The target is a reverse transcriptase domain-containing protein from Pseudomonas: MTSFYLRGVQTIPCMSIFAEEFLPKISCFNSLTRDLRKASIEVKHLVFLDNKIFIDPSSVRQLQREFGQELRGIRYSTEGRVTRNTVTIREVDVVWLTQVKEQDQ

The starting binder is a nanobody: QWQLVESGGGLVQAGGSLRLSCTASGFTFSDFVMGWYRQTAGNEREWVAWILVGGYAQYADSVKGRFTISRDNAKNTVYLQMNSLKPEDTAVYYCAALDFFGSSGITRLYWGQGTPVTVSS

Computed backbone of the complex, before any changes:
Amino acid sequence: MTSFYLRGVQTIPCMSIFAEEFLPKISCFNSLTRDLRKASIEVKHLVFLDNKIFIDPSSVRQLQREFGQELRGIRYSTEGRVTRNTVTIREVDVVWLTQVKEQDQ
Amino acid sequence: QWQLVESGGGLVQAGGSLRLSCTASGFTFSDFVMGWYRQTAGNEREWVAWILVGGYAQYADSVKGRFTISRDNAKNTVYLQMNSLKPEDTAVYYCAALDFFGSSGITRLYWGQGTPVTVSS
Repeated sequence: MTSFYLRGVQTIPCMSIFAEEFLPKISCFNSLTRDLRKASIEVKHLVFLDNKIFIDPSSVRQLQREFGQELRGIRYSTEGRVTRNTVTIREVDVVWLTQVKEQDQ
Repeated sequence: QWQLVESGGGLVQAGGSLRLSCTASGFTFSDFVMGWYRQTAGNEREWVAWILVGGYAQYADSVKGRFTISRDNAKNTVYLQMNSLKPEDTAVYYCAALDFFGSSGITRLYWGQGTPVTVSS
């Protein structure tokens, strides 16, 4: 199998995911996706292999209202003028993109 | 007009304790993730701790077990209890308020002015 290097992305051969970790991860991912949608949170992208559910920034206050007690691991990282905001819910990353503005007194 | 006012910094011997406070005004305190950062000369600000609106706290590995963050939403105040202080904890400590759950498409980060902490050996 020939590997290609394209803008920092490596092409990986198609392989099966190991069963013992795969089934619990799929179950958690699917269950959370359903619960987010039931709570009227706008899901933009599902990226299972990266363990990420991308939501629309307009749904973030609703996320806090409905899932606030389950939120773990607040993280954000900035690349240029865009910030990737991440929380972990039930070991799944929920992500949204915003602009970051810093405010000093 | 919003404001973050830190207090509680000072000089302390290694092994000692300090409690930092940060009082916020001019925004709805309960909507914000509150936290602390610290900065040593010549370095970028280092995250120390966050506390979520509901009280869930998270810490940098370097301070786990020694520092405790808490918040009193009725007093618009966040605290950092620093125990078992080490010389490497010497830094300027900054209160931070993060509008992390805002729906505007903009994440806003507010900084206090900083309170210096010196830990002598």

Residues are numbered sequentially along each chain, not by an antibody scheme. Every structure and change in binding described here is a computational prediction rather than an observation.

The site combines a largely hydrophobic patch (target Leu71, Ile74, Tyr76, Val87 and Trp96) with a helix bearing Val60, Arg61 and Gln64. The binder's third binding loop, CDR3, sets Phe100 and Phe101 against this surface, while CDR2 lies along target residues 71 to 74. In CDR1, Asp31 forms a salt bridge with target Arg61. The later part of CDR3 makes backbone hydrogen bonds with the target's tail, at Gln99, Lys101 and Gln103. This design is the current lead as the rounds begin.

## Round 1: positions 58 and 103

Leucine in place of Gln58 and aspartate in place of Ser103 are together predicted to be harmful. In CDR2, Gln58 rests against target Gly73 and Ile74 and hydrogen-bonds to the Ile74 backbone, while Ser103 in CDR3 touches target Ser58. A leucine side chain cannot make that bond, a plausible cost, although the variant cannot be placed reliably on the target.

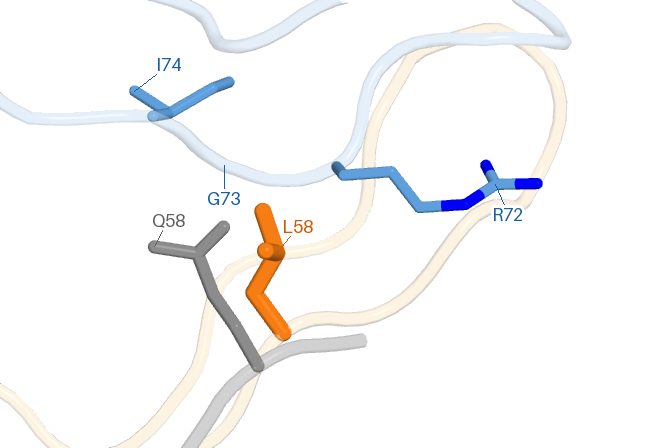
Leucine in place of Gln58 near target Arg72, Gly73 and Ile74, with the old side chain gray, the new one orange and target residues blue. Dashes in these pictures mark polar contacts in a single prediction; some don't hold up in repeat predictions, and the text doesn't count them.

## Round 2: positions 101 and 109

With methionine in place of Phe101 and tyrosine in place of Leu109, computed binding goes down. Binder Phe101 fits among target Val60, Gln64, Leu71, Ile74 and Val87, and binder Leu109 pairs with the tail through its backbone. The new contacts are uncertain, but a flexible methionine may fill that space less well than a flat ring.

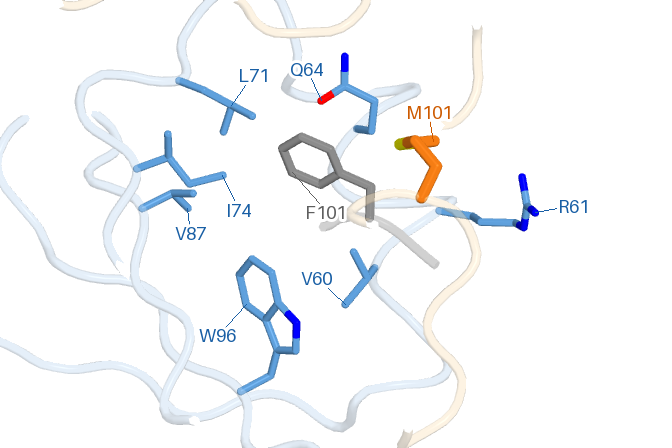
Methionine in place of Phe101, with target Val60, Gln64, Leu71, Ile74 and Val87.

## Round 3: positions 50 and 101

Leucine in place of Trp50, paired with threonine in place of Phe101, is predicted to be damaging. Trp50 in CDR2 only grazes target Ile74 and Tyr76, whereas binder Phe101 spans the helix and the patch. No dependable complex emerges; shrinking both aromatics probably leaves hydrophobic surface uncovered.

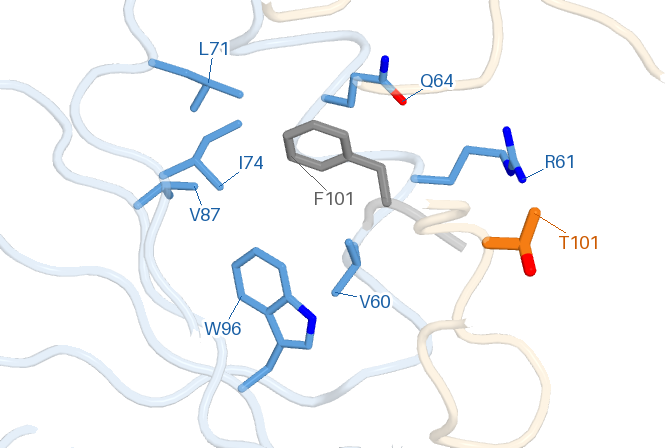
Threonine in place of Phe101, overlaid on the earlier pose, with target Val60, Leu71, Ile74 and Trp96.

## Round 4: positions 102, 105 and 110

This round puts isoleucine in place of both Gly102 and Gly105, and leucine in place of Tyr110. Computed binding falls. In the current lead's CDR3, Gly102 skims the target helix, Gly105 bonds to the backbone of target Gln99, and Tyr110 leans on target Gln103. Branched side chains may crowd the loop or restrict bends that glycine allows, though the variant's position is unresolved.

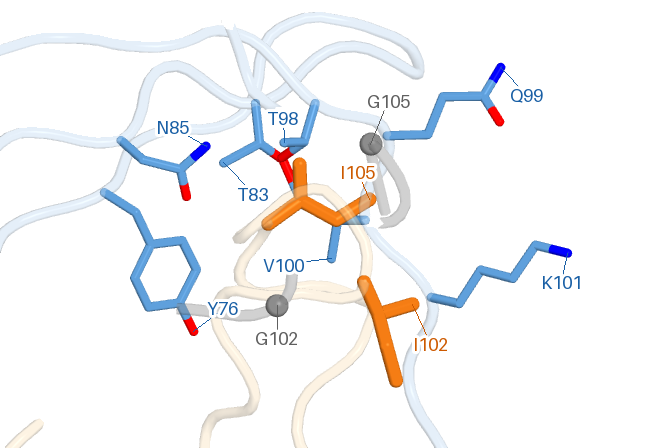
Isoleucine in place of Gly105 and Gly102, overlaid on the earlier pose, with target Asn85, Thr98, Gln99 and Lys101.

## Round 5: positions 33, 58 and 109

Leucine in place of Val33, phenylalanine in place of Gln58 and isoleucine in place of Leu109 are predicted to be harmful as a set. Val33 in CDR1 and Gln58 in CDR2 both meet target Ile74, so larger residues could crowd it, and phenylalanine cannot supply glutamine's hydrogen bond. Without a trustworthy structure, the fate of binder position 109's backbone bonds is unknown.

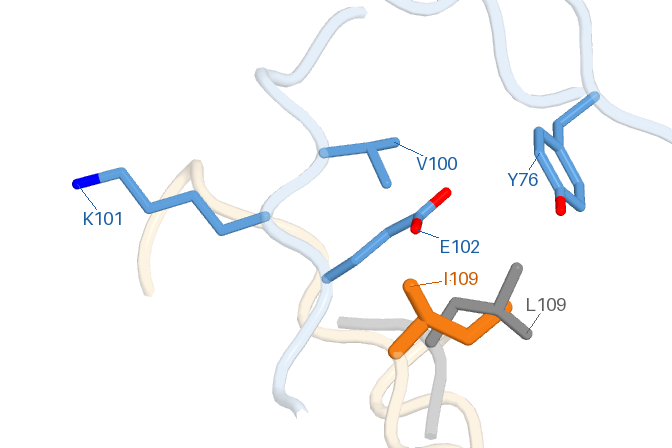
Isoleucine in place of Leu109, with target Tyr76, Val100, Lys101 and Glu102.

## Round 6: positions 98 and 100

Glycine in place of Leu98 and leucine in place of Phe100 send computed binding down. In CDR3, Leu98 covers target Tyr76, and Phe100 reaches target Ile74, Asn85, Val87 and Trp96. Both mutations remove nonpolar bulk, which likely loosens the fit, but the new arrangement is too uncertain to confirm this.

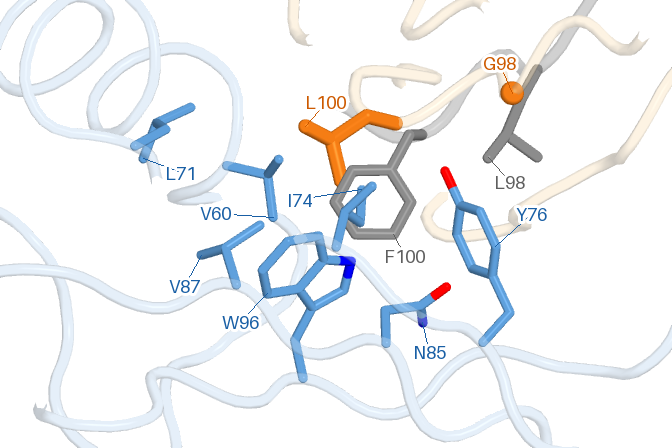
Leucine in place of Phe100 and glycine in place of Leu98, with target Ile74, Tyr76, Val87 and Trp96.

## Round 7: positions 58, 103 and 109

The combination of isoleucine in place of Gln58, alanine in place of Ser103 and isoleucine in place of Leu109 is predicted to be damaging. It yields no clear binding geometry. Losing the side-chain hydrogen bond to target Ile74 is again a candidate, although the CDR3 mutations could also disturb contacts with target Ser58 and the tail.

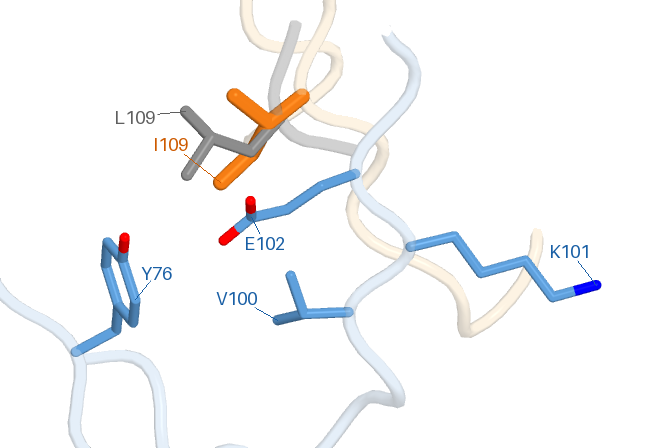
Isoleucine in place of Leu109 beside target Tyr76 and residues Val100 to Glu102.

## Round 8: positions 58 and 106

With leucine in place of Gln58 and valine in place of Ile106, computed binding drops, and the starting design remains the current lead. Valine trims a CDR3 side chain that lies against target Lys101. The new contacts cannot be read reliably, but a recurring loss with different partner mutations suggests that binder Gln58 matters.

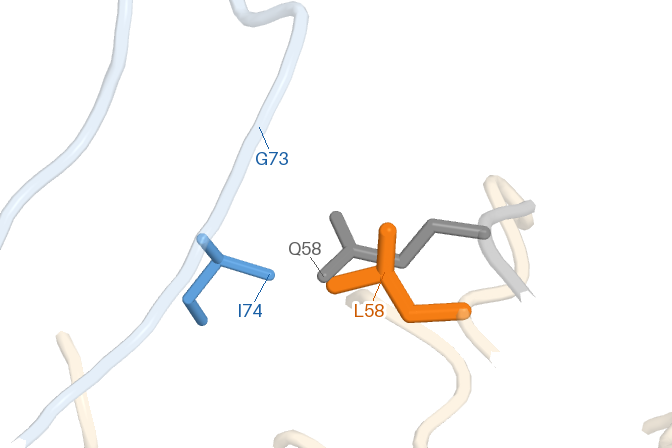
Leucine in place of Gln58, with target Gly73 and Ile74.

## Round 9: positions 102 and 103

Serine in place of Gly102 and aspartate in place of Ser103 are together predicted to be helpful, and both enter the current lead. Binder Ser102 brushes target Pro57, Val60 and Arg61, as glycine does. Binder Asp103 keeps the contact with target Ser58 and adds Arg61, whose positive charge may suit it. Elsewhere, framework Trp111 gains a hydrogen bond to target Glu102, and binder Thr107 loses one to target Asn85. The same aspartate appears in round 1, which casts more suspicion on the leucine there.

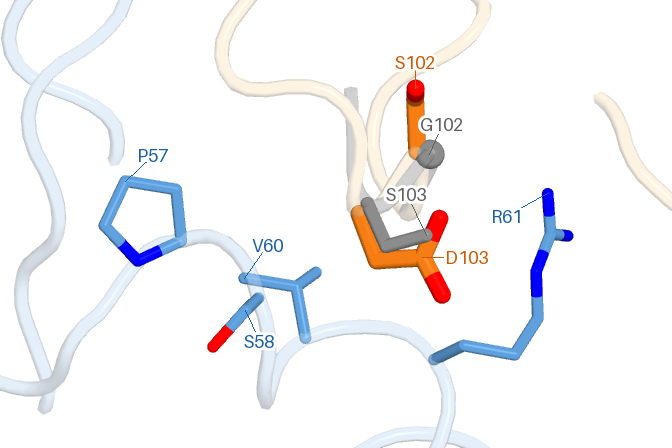
Aspartate in place of Ser103 and serine in place of Gly102, with target Pro57, Ser58, Val60 and Arg61.

## Round 10: positions 101, 105 and 109

Tyrosine in place of Phe101, asparagine in place of Gly105 and tyrosine in place of Leu109 are predicted to be severely damaging. Binder Phe101 now contacts target Val60, Gln64 and Leu71, where an added hydroxyl may be hard to bury. The other mutations enlarge residues whose backbones pair with the tail. No convincing pose is available to separate these explanations.

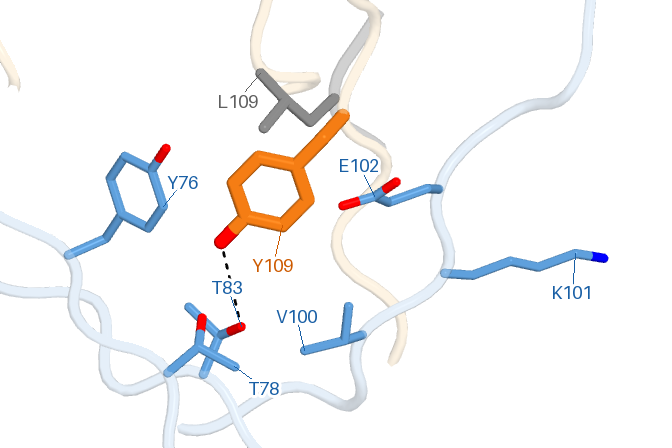
Tyrosine in place of Leu109, with target Tyr76, Thr78, Thr83 and Lys101.

## Round 11: positions 99 and 109

With glutamate in place of Asp99 and phenylalanine in place of Leu109, computed binding goes down. Binder Asp99 has a marginal contact with target Arg61, which the longer glutamate does not hold. Binder Phe109 keeps the backbone bonds but trades packing on target Glu102 for Tyr76. Either change could be responsible, and a new aromatic contact evidently guarantees no gain.

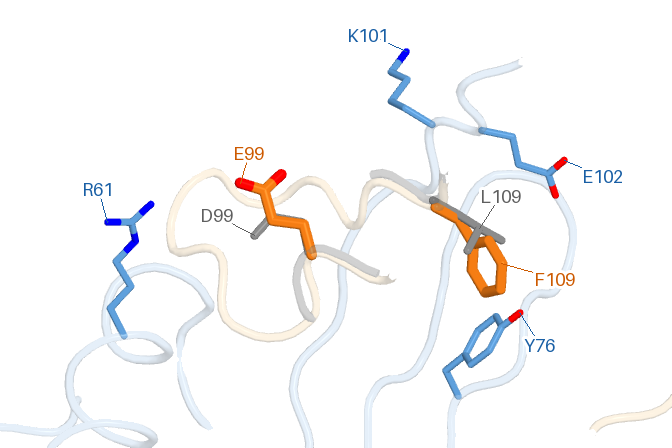
Phenylalanine in place of Leu109 and glutamate in place of Asp99, with target Arg61, Tyr76, Lys101 and Glu102.

## Round 12: positions 103 and 109

Serine in place of Asp103, along with valine in place of Leu109, is predicted to be harmful. The serine hydrogen-bonds to the target backbone at Ser58 and Arg61, and binder Arg108 no longer sits close to the like-charged target Lys101. Neither explains a loss. The cost may lie in removing the negative charge, or in valine, which keeps the backbone bonds but stops packing against target Glu102.

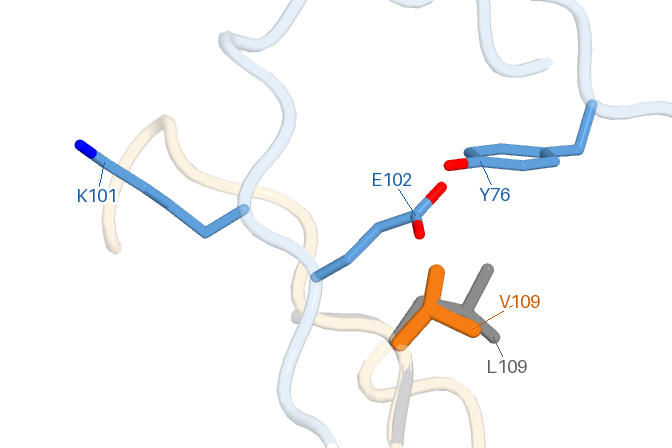
Valine in place of Leu109, with target Tyr76, Lys101 and Glu102.

## Round 13: positions 106 and 110

Leucine in place of Ile106 and serine in place of Tyr110 are predicted to be advantageous, and the pair carries forward. Locally, contact shrinks: isoleucine's packing against target Lys101 becomes a light touch on Gln99 and Lys101, and serine gives up tyrosine's contact with target Gln103.

The whole binder shifts, however. Framework Trp2 leaves the tail, binder Trp50 settles on target Ile74, and target Gln64 gains packing from binder Val53 and a hydrogen bond from the binder's Asp31 backbone. The benefit plausibly comes from this reseating.

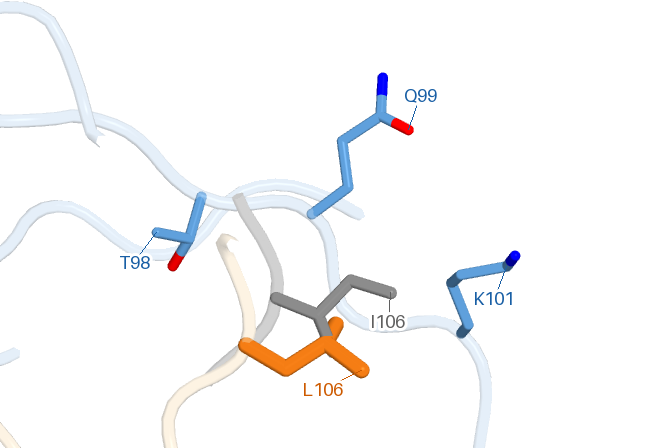
Leucine in place of Ile106, with target Thr98, Gln99 and Lys101.

## Round 14: positions 103, 106 and 108

This round puts serine in place of Asp103, isoleucine in place of Leu106 and tyrosine in place of Arg108. Computed binding goes up, making this the current lead. Serine rests on target Pro57, where aspartate only skims the helix. Isoleucine now lies against target Tyr76, which the new tyrosine also brushes; the arginine it replaces has no stable partner.

Binder Trp50 also gains target Tyr76 as binder Leu98 loses it, and binder Phe100 exchanges target Asn85 and Thr86 for Val87. Better hydrophobic packing may explain the result. Two of these mutations restore starting residues with new partners, a reminder that a residue's role depends on the pose.

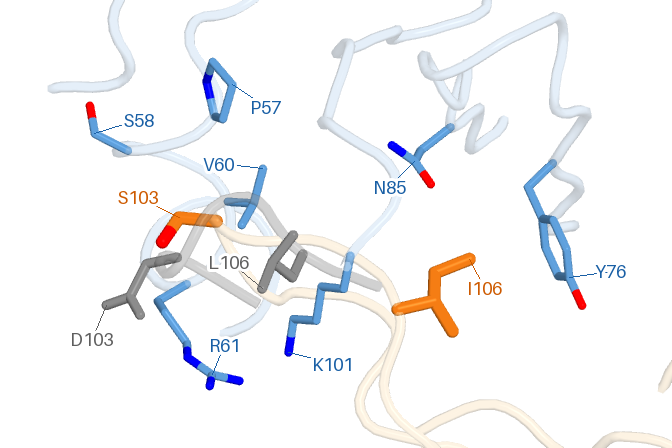
Serine in place of Asp103 and isoleucine in place of Leu106, with target Pro57, Ser58, Tyr76 and Lys101.

## Round 15: positions 104 and 107

With aspartate in place of Ser104 and asparagine in place of Thr107, computed binding falls sharply. Aspartate loses serine's faint contact with the tail. Unlike the now unengaged threonine, asparagine hydrogen-bonds to target Asn85 and Thr98 and pairs with the backbone of target Gln99 and Lys101. But the pose moves, separating binder Asp31, Trp50 and Phe100 from target Gln64, Tyr76 and Arg75, respectively. Regaining the tail seems to cost a better fit elsewhere.

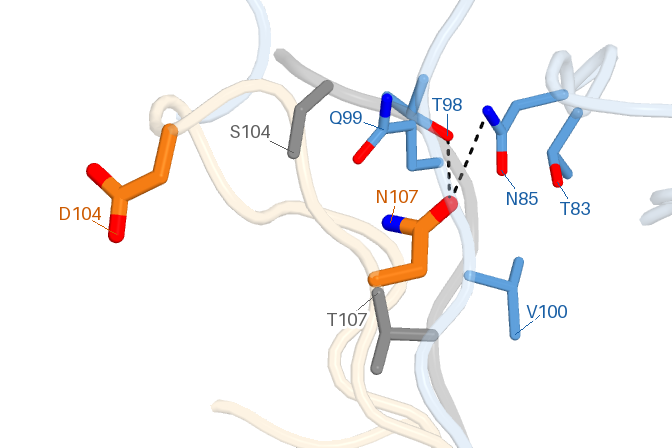
Asparagine in place of Thr107 and aspartate in place of Ser104, with the old binder overlaid on the new pose near target Asn85, Thr98 and Gln99.

## Round 16: positions 103 and 107

Tyrosine in place of Ser103 and aspartate in place of Thr107 are predicted to be damaging. Tyrosine meets target Pro57 just as serine does, and aspartate adds only a glancing contact with target Lys101. These contacts do not explain the decline.

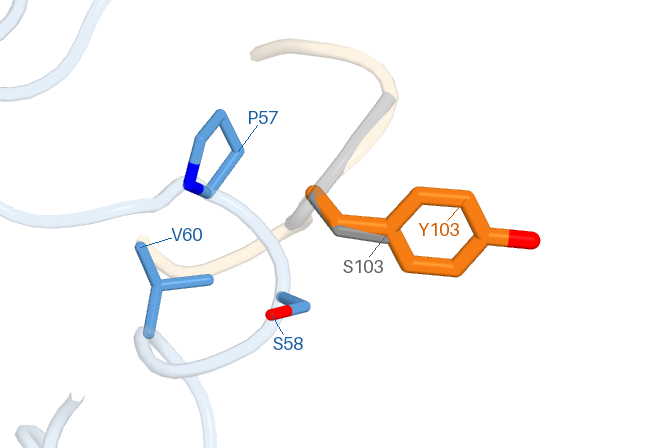
Tyrosine in place of Ser103, with target Pro57, Ser58 and Val60.

## Round 17: positions 53 and 58

Threonine in place of Val53 and leucine in place of Gln58, both in CDR2, are predicted to be very harmful. Valine by now only grazes target Gln64, and threonine stays similarly peripheral near target Gln64, Gly68 and Leu71. Leucine loses glutamine's hydrogen bond and scarcely reaches target Ile74, while binder Tyr56 comes off target Gly73. This supports Gln58 as an anchor, though it is never mutated alone.

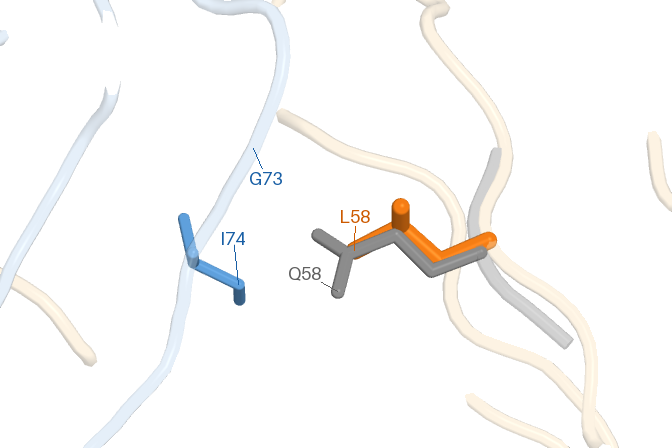
Leucine in place of Gln58 beside target Gly73 and Ile74.

## The overall lead and the target's preferences

The best design comes from round 14: QWQLVESGGGLVQAGGSLRLSCTASGFTFSDFVMGWYRQTAGNEREWVAWILVGGYAQYADSVKGRFTISRDNAKNTVYLQMNSLKPEDTAVYYCAALDFFSSSGITYLSWGQGTPVTVSS

It differs from the start by serine in place of Gly102, tyrosine in place of Arg108 and serine in place of Tyr110. Its predicted binding is far better, and its interface is modelled with confidence.

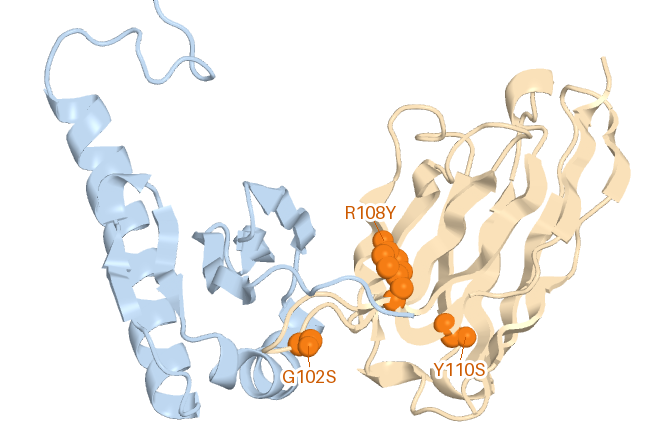
The final complex, with the target pale blue, the binder pale orange and side chains that differ from the start as orange spheres.

The predictions favor a binder that covers the hydrophobic patch with aromatic and aliphatic side chains. Binder Phe100 and Phe101 form the center, sharing target Val87 and Trp96. Binder Val33, Trp50 and Leu52 surround target Ile74, Tyr56 covers target Arg72 and Gly73, and Ile106 joins Trp50 on target Tyr76. Polar anchors complete the fit: binder Gln58 bonds to the backbone of target Ile74, the Asp31 backbone bonds to target Gln64, and Asp99 forms a salt bridge with target Arg61. Small serines suit binder positions 102, 103 and 110 in this pose.

Because the mutations come in groups, each preference is an inference. The predictions disfavor designs that put a hydrophobic residue at binder position 58, replace either central phenylalanine or add bulk at Gly105, and every variant that replaces Leu109 fares worse. They also favor a close fit on the patch and helix over extra hydrogen bonds to the target's tail.